# Nanobody edits at an interface with D-lactate dehydrogenase

The target was D-lactate dehydrogenase from Chryseobacterium.

Target sequence: MKVIIYNINQEDKKLLALANRKKHKITIITSPLDETTVYFADSKDVVILTDHISPEIIELLSSLNIKYLLFDSDELSPAETSLIKNKGFTFIQIKNSDQKPKAFQIIDILDEWEKSDKDHSERK

Starting nanobody, numbered sequentially along the chain: DVQLVESGGGLVHPGGSLRLSCAASGRTYSINVVGWFRQAPGKDREFVAAIRWFGGSTYYADSVQGRFTISRDNDKNSVYLQMNSLKPEDTAVYYCAAIVFSSGSKKPEDYDYWGRGTQVTVSS

In silico complex, binder last:
Amino acid sequence: MKVIIYNINQEDKKLLALANRKKHKITIITSPLDETTVYFADSKDVVILTDHISPEIIELLSSLNIKYLLFDSDELSPAETSLIKNKGFTFIQIKNSDQKPKAFQIIDILDEWEKSDKDHSERK
Amino acid sequence: DVQLVESGGGLVHPGGSLRLSCAASGRTYSINVVGWFRQAPGKDREFVAAIRWFGGSTYYADSVQGRFTISRDNDKNSVYLQMNSLKPEDTAVYYCAAIVFSSGSKKPEDYDYWGRGTQVTVSS
């Protein structure tokens, strides 16, 4: 899958590279997701977010060919989750886990979404 | 859409144990959280336990902490509730539920899909 991630620290970047093992095409943007950086997500399948996202950014992402959102952030408001649902995104929020680092959780989710895309495409 | 089917309910003596299962099917790649709720006759539905689908973080109501364990099978789309040291006040219909489109883990309004429930009766 073609993946873009915003605002990742160096430790998580190293862990993500290890977990990914060149499986997914991951583009890393060291800046936050905002109006100046959102268009780097054009033609990606997945956007990974580490900061709070505004309704305005959700609207801009919906105008791009983005199917999947992965959140490494605090609780979303009901307005934000309603907008994500209404725009037809599939989204997962990840949390810290003593059992599995976030980088490996991300790869598990990407693998599941990749399988879903193959199944959906073959049904049509 | 996600379908949830509960099983494993029944009649048990106080101090006994039961294991509830929740089988998930459909768009399981979009599940954030699976939780268990219960409803005794004439009472409101109450939170029992929840687990994050990816990463495996767990949450428990105070009334069941230390007695109940929620888990997920890594190779299956199933969630389990191991109930030990059962008490008459645990008597209820137990519902499996899933969060797809919101943040949270404990509030019933955050859960988008619900099973039909399974009866647990703790009696002499």
């Amino acid at each position: 899958m073609k993946v873009i991630i915003y605002n990742i620290n160096q430790e998580d970047k190293k862990l993500l590279a290890l977990a990914n093992r060149k499986k997914h095409k991951i583009t890393i943007i060291t800046s936050p997701l905002d109006e100046t950086t959102v268009y780097f997500a054009d033609s990606k399948d997945v956007v990974i977010l580490t900061d709070h996202i505004s309704p305005e950014i959700i609207e801009l992402l919906s105008s791009l060919n983005i199917k999947y959102l992965l959140f490494d952030s605090d609780e979303l408001s009901p307005a934000e989750t309603s907008l994500i649902k209404n725009k037809g995104f599939t989204f997962i929020q990840i949390k810290n886990s003593d059992q599995k680092p976030k980088a490996f959780q991300i790869i598990d989710i990407l693998d599941e979404w990749e399988k879903s895309d193959k199944d959906h495409s073959e049904r049509k | 859409d996600v379908q949830l089917v509960e099983s494993g309910g029944g009649l048990v003596h106080p101090g006994g144990s039961l294991r509830l299962s929740c089988a998930a099917s459909g768009r399981t790649y979009s599940i954030n959280v699976v939780g268990w709720f219960r409803q005794a006759p004439g009472k409101d539905r109450e939170f029992v336990a929840a687990i994050r689908w990816f990463g495996g973080s767990t949450y428990y109501a105070d009334s069941v902490q230390g007695r109940f364990t929620i888990s997920r099978d890594n190779d299956k789309n199933s969630v389990y509730l191991q109930m030990n040291s059962l008490k008459p006040e645990d008597t209820a219909v137990y519902y499996c539920a899933a969060i797809v489109f919101s943040s949270g883990s404990k509030k019933p309004e955050d859960y988008d899909y619900w099973g039909r429930g399974t009866q647990v009766t703790v009696s002499s």

All structures and binding changes described here were predicted by computation, and none was measured.

## Trial 1: R27Y

R27Y, in CDR1, was predicted to destabilize the complex severely. Binder R27 had formed a hydrogen bond with target T90, whereas the tyrosine variant could not be placed reliably on the target. A rigid ring may have been unable to match the flexible reach of arginine. The starting design remained the parent sequence.

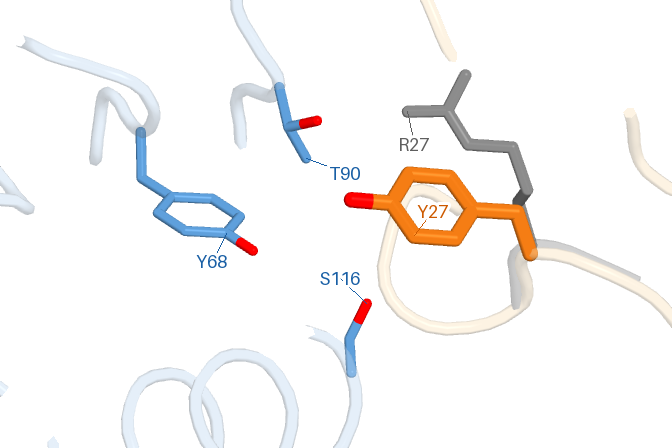
R27Y overlaid on the earlier pose, with the old side chain in gray, the new one in orange, and target Y68, T90 and S116 in blue. In every panel, a dashed line is a polar contact in that particular model; a bond that most other predictions lack is treated as absent in the text.

## Trial 2: R52Y

The CDR2 edit R52Y underperformed the parent sequence in silico and was dropped. Binder R52 had lain against target K95 and hydrogen-bonded to the backbone of target Q93. Tyrosine kept only the K95 contact, and binder R27 also lost its bond to target T90. These polar losses plausibly accounted for the decline.

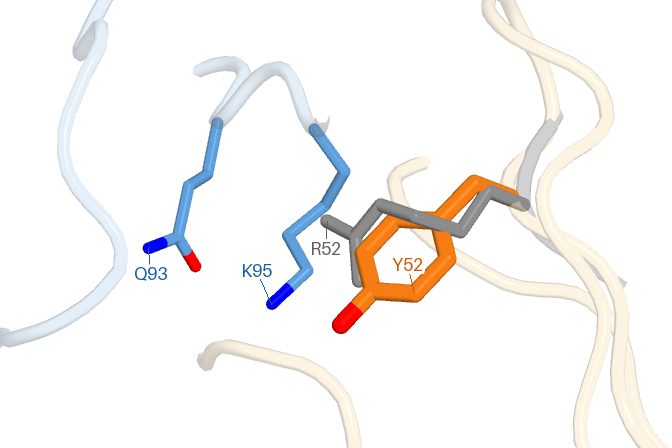
R52Y beside target Q93 and K95.

## Trial 3: F54Y

With F54Y in CDR2, the nanobody was predicted to bind better. Binder F54 had rested against target I92, D108, I109 and E112. Tyrosine retained all but E112, while binder S103 lost its hydrogen bond to target Q93. A hydroxylated ring may suit this partly hydrophobic, partly acidic patch, although no new contact explained the gain. F54Y entered the parent sequence.

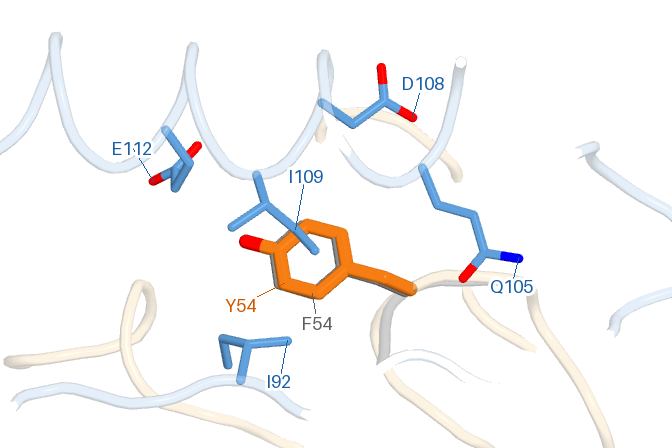
F54Y among target I92, Q105, D108, I109 and E112.

## Trial 4: R27Y

Repeated on the F54Y background, R27Y was again expected to hurt binding greatly. Binder R27 still hydrogen-bonded to target T90 in the parent sequence, and its replacement again left the binding geometry uncertain. Arginine was retained.

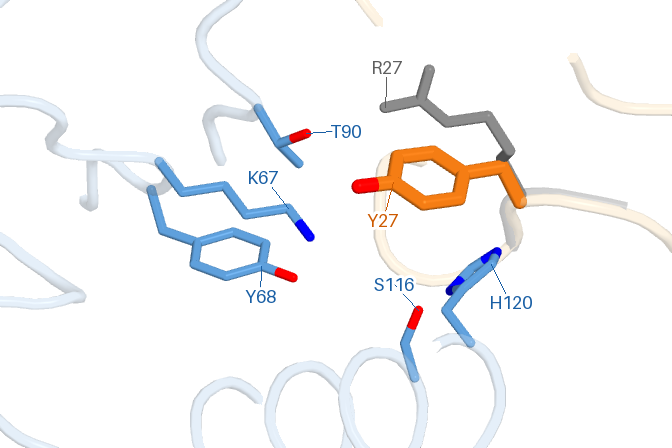
R27Y superimposed on the earlier pose, near target K67, Y68, T90, S116 and H120.

## Trial 5: R52Y

R52Y, now alongside binder Y54, underperformed by a wide margin in silico and was rejected. Binder R52 had touched target K95, despite their like charges, and bonded to the target Q93 backbone. The variant gave no dependable arrangement of the complex. Any relief of charge repulsion was apparently too small to offset removing the hydrogen-bonding arginine.

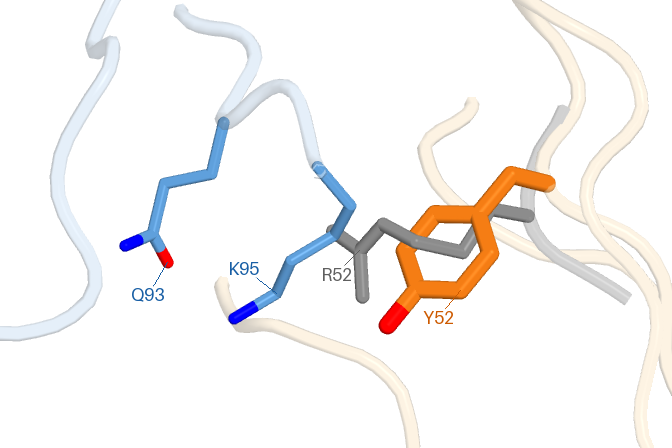
R52Y with target Q93 and K95.

## Trial 6: S103D

In CDR3, S103D was predicted to destabilize the complex strongly. Binder S103 had hydrogen-bonded to the backbone of target L76, but no trustworthy placement emerged with aspartate. A carboxylate cannot donate a hydrogen bond as a hydroxyl can, and its charge may also have been unfavorable near target E75. The parent sequence kept serine.

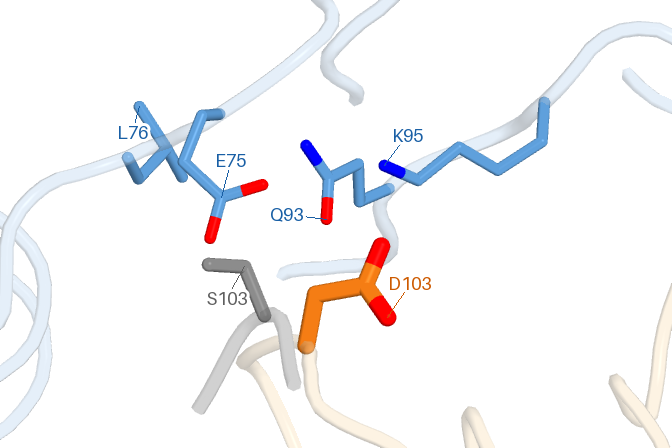
S103D overlaid on the earlier pose, with target E75, L76, Q93 and K95.

## Trial 7: G55Q

Much worse binding was predicted for the CDR2 edit G55Q, which was discarded. The backbone of binder G55 had formed a hydrogen bond with target S97, whereas the variant's contacts could not be assigned with confidence. A long side chain may have crowded this close approach of the loop to the target.

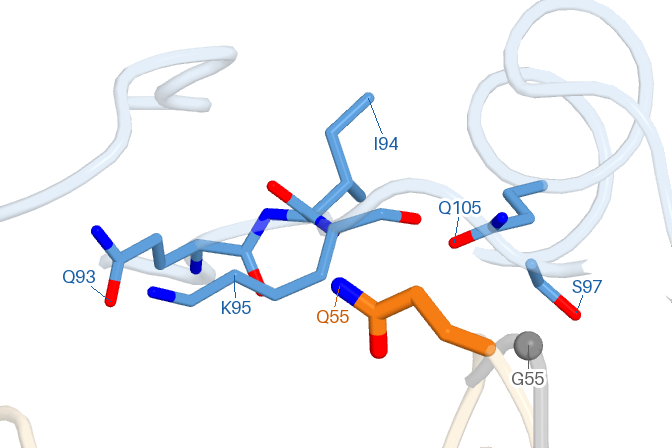
G55Q placed on the earlier pose, among target Q93, I94, K95, S97 and Q105.

## Trial 8: F101G

F101G, in CDR3, was predicted to stabilize the complex and joined F54Y in the parent sequence. Binder F101 had leaned on target K85, while glycine instead made a backbone-to-backbone hydrogen bond with target Q93. Binder D112 gained a salt bridge to target K85, and binder S103 exchanged its bond to the target L76 backbone for one to target Q93. Binder N32 and S57 lost their bonds to the backbones of target F91 and N96, respectively. Removing the ring probably let CDR3 settle against the target strand and freed the lysine for charge pairing.

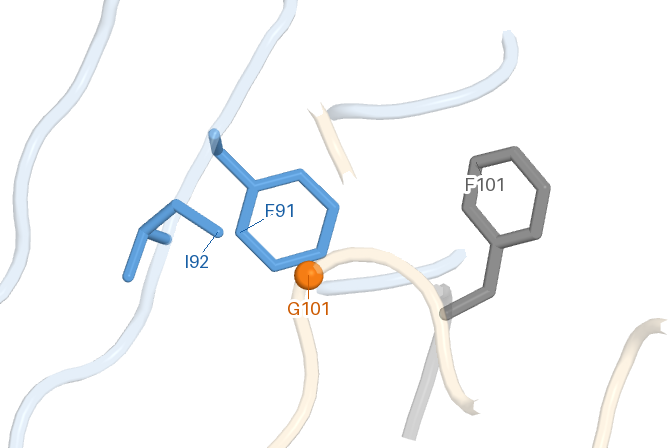
F101G with the old binder overlaid on the new pose, beside target F91 and I92.

## Trial 9: N32R

The CDR1 edit N32R was expected to hurt binding severely and was not kept. Binder N32 had nestled against target I92 and hydrogen-bonded to the target Q93 backbone. With arginine, the nanobody's position was unresolved, suggesting that a long, charged side chain did not fit where the compact amide had.

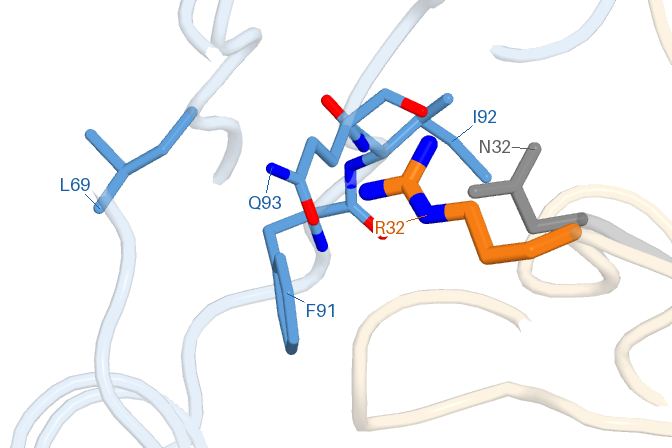
N32R superimposed on the earlier pose, with target L69, F91, I92 and Q93.

## Trial 10: R52Y

On the F54Y/F101G background, R52Y outperformed the parent sequence in silico. Here binder R52 only lay against target K95, having no bond to the target Q93 backbone. Tyrosine preserved the K95 contact, although binder Y54 lost its contact with target I92. With no arginine hydrogen bond left to sacrifice, a neutral ring was probably the better neighbor for lysine. The parent sequence became R52Y/F54Y/F101G.

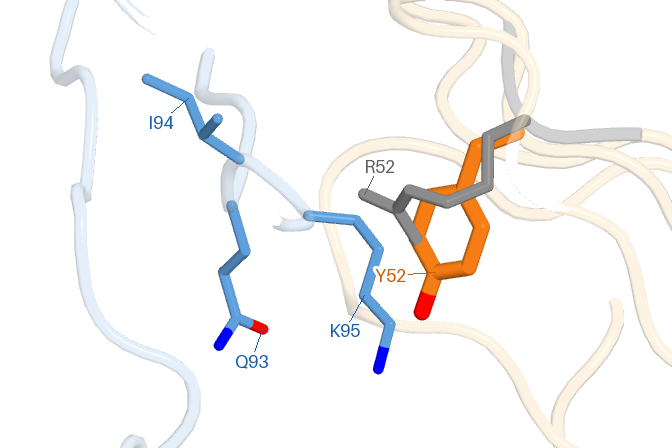
R52Y next to target Q93, I94 and K95.

## Trial 11: S57D

The variant carrying S57D in CDR2 was predicted to bind worse and was set aside. In the parent sequence, binder S57 once again hydrogen-bonded to the target N96 backbone. Aspartate instead touched and bonded to target S97, and binder Y54 regained target I92. The new contacts apparently did not compensate for losing the serine's backbone partner.

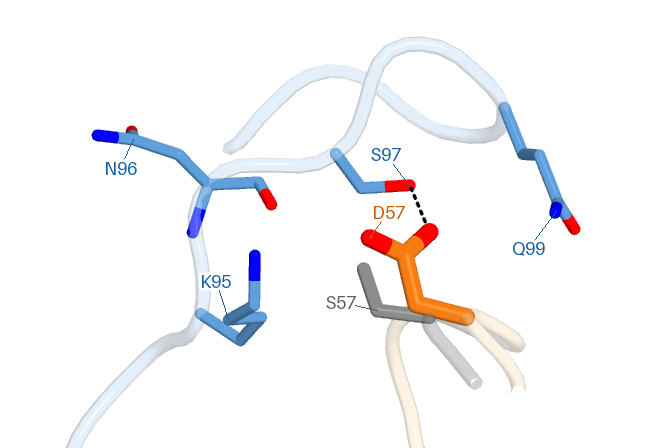
S57D near target K95, N96, S97 and Q99.

## Trial 12: G55A

G55A was expected neither to help nor to hurt, so glycine stayed. The backbone hydrogen bond from binder G55 to target S97 gave way to contact between alanine and target K95, perhaps an even trade. Together with G55Q, this suggested room in CDR2 for a methyl group but not a long side chain.

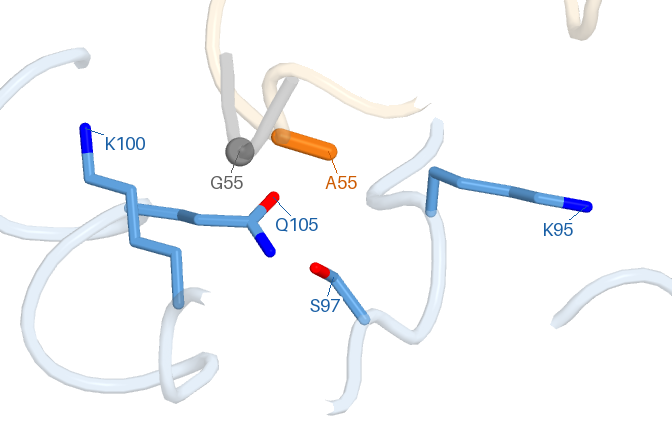
G55A with target K95, S97, K100 and Q105.

## Trial 13: N32T

N32T greatly underperformed in silico and was rejected. Threonine only grazed target I92 and Q93, where binder N32 had provided packing and a hydrogen bond. Binder S103 also lost a bond to target Q93, although binder Y29 and Y54 gained contacts with target E112 and I92, respectively. The shorter, branched side chain probably could not reach the target backbone.

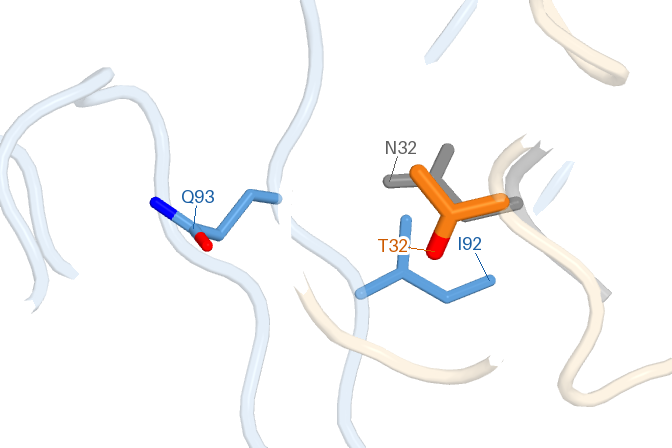
N32T beside target I92 and Q93.

## Trial 14: N32R

Retried with binder Y52 present, N32R was again predicted to destabilize the complex strongly. Binder N32 had kept its packing against target I92 and its bond to the target Q93 backbone, while the variant had no well-defined binding mode. The CDR2 change evidently did not make arginine acceptable here, and the parent sequence stood.

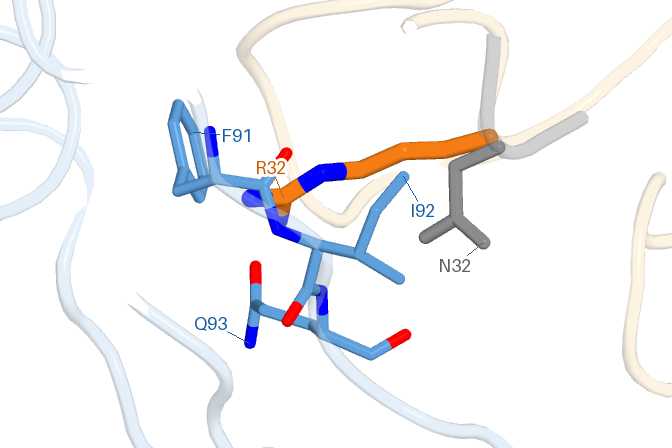
N32R overlaid on the earlier pose, near target F91, I92 and Q93.

## Trial 15: N32A

With N32A, the nanobody was predicted to bind far worse, and asparagine was retained. Alanine lacked the hydrogen bond to the target Q93 backbone and scarcely reached target I92, which binder Y54 again contacted. Since small, branched and long replacements all fared poorly, this position probably depended on both the length and the amide of asparagine.

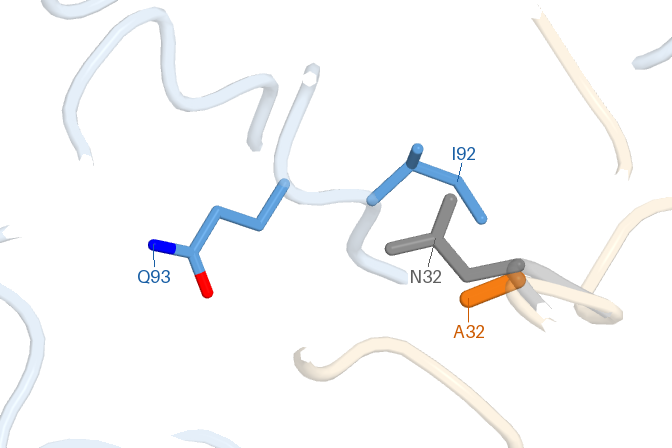
N32A with target I92 and Q93.

## Trial 16: S103I

S103I performed about as well as the parent sequence in silico and was not adopted. Binder S103 had hydrogen-bonded to target Q93 through its backbone and side chain. Isoleucine kept the backbone bond and packed against Q93, while binder Y54 recovered target I92. Packing seemed able to stand in for the hydroxyl in this CDR3 arrangement.

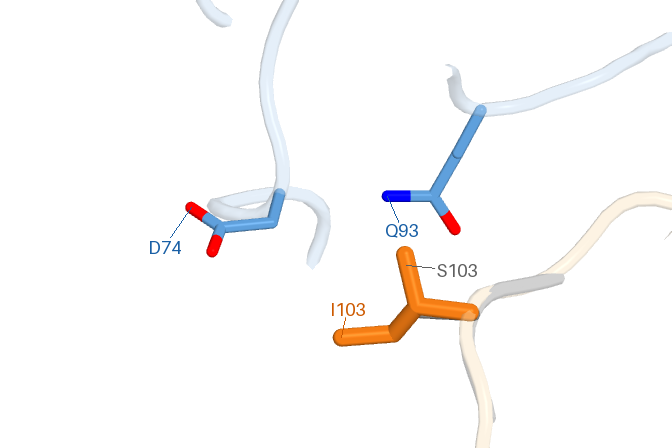
S103I near target D74 and Q93.

## Trial 17: D112S

The CDR3 edit D112S was expected to hurt binding and was dropped. Binder D112 had formed a salt bridge with target K85, whereas serine made no persistent contact with the target. Although binder Y54 regained target I92, the decline suggested that the charge pair contributed to the modelled stability.

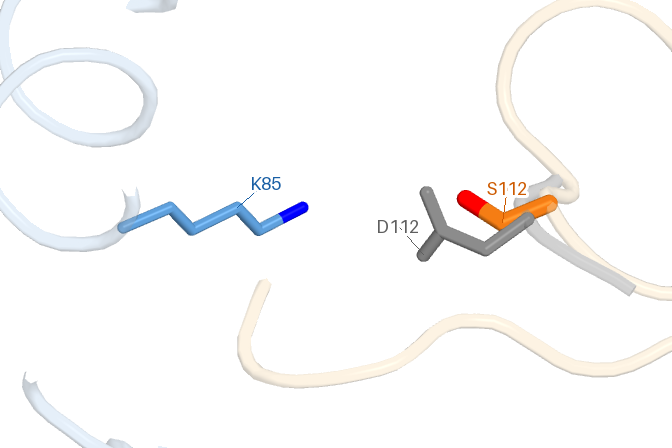
D112S with target K85.

## Trial 18: Y29W

Y29W, in CDR1, was predicted to leave binding essentially unchanged, and tyrosine stayed. Both rings lay against target W113 and S116, with a binder backbone hydrogen bond to W113. Tryptophan gave up target T90 and reached target E112 and H120. Binder R27 also regained its bond to target T90, and binder Y54 its contact with target I92. The contacts did not explain why this broader footprint brought no benefit.

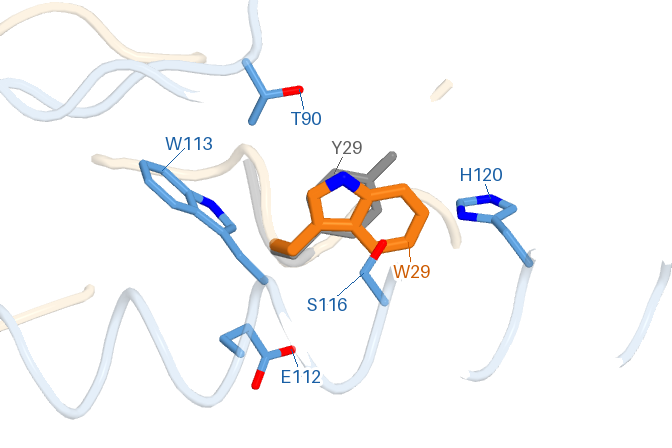
Y29W among target T90, E112, W113, S116 and H120.

## The resulting design and the target's preferences

The best design carried R52Y/F54Y/F101G. It was predicted to bind far better than the starting nanobody, and its interface was modelled with confidence.

Final sequence: DVQLVESGGGLVHPGGSLRLSCAASGRTYSINVVGWFRQAPGKDREFVAAIYWYGGSTYYADSVQGRFTISRDNDKNSVYLQMNSLKPEDTAVYYCAAIVGSSGSKKPEDYDYWGRGTQVTVSS

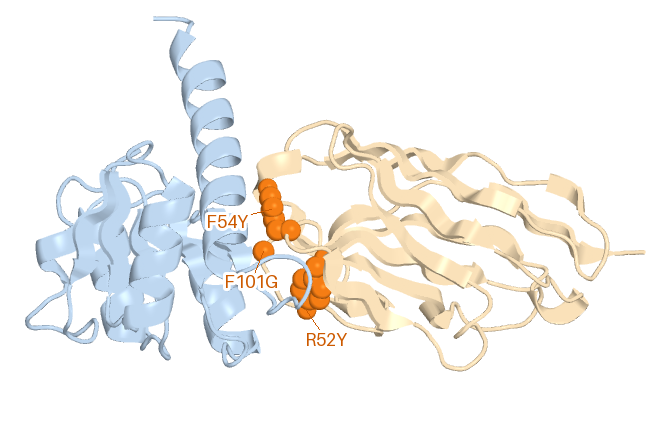
The whole final complex, with the target in pale blue, the binder in pale orange and the side chains changed by R52Y/F54Y/F101G as orange spheres.

The predictions favored a binder anchored along the target strand at I92 and Q93. Binder position 32 needed asparagine among the residues tried, and glycine at 101 allowed backbone pairing with target Q93. Serine or isoleucine served at binder position 103, while aspartate at 112 paired with target K85. Around this center, aromatic side chains were favored: binder Y52 against target K95, binder Y54 against target D108 and I109, and tyrosine or tryptophan at binder position 29 against target W113. Near the target loop from K95 to S97, small residues suited the binder, with glycine or alanine at 55 and serine at 57.

The predictions argued against replacing binder N32 or removing the charge of binder D112. In the backgrounds tried, they also disfavored tyrosine at binder position 27, glutamine at 55 and aspartate at 57 or 103. Tyrosine at binder position 52 depended on context, being favored only after F101G, when the arginine it replaced no longer bonded to the target backbone.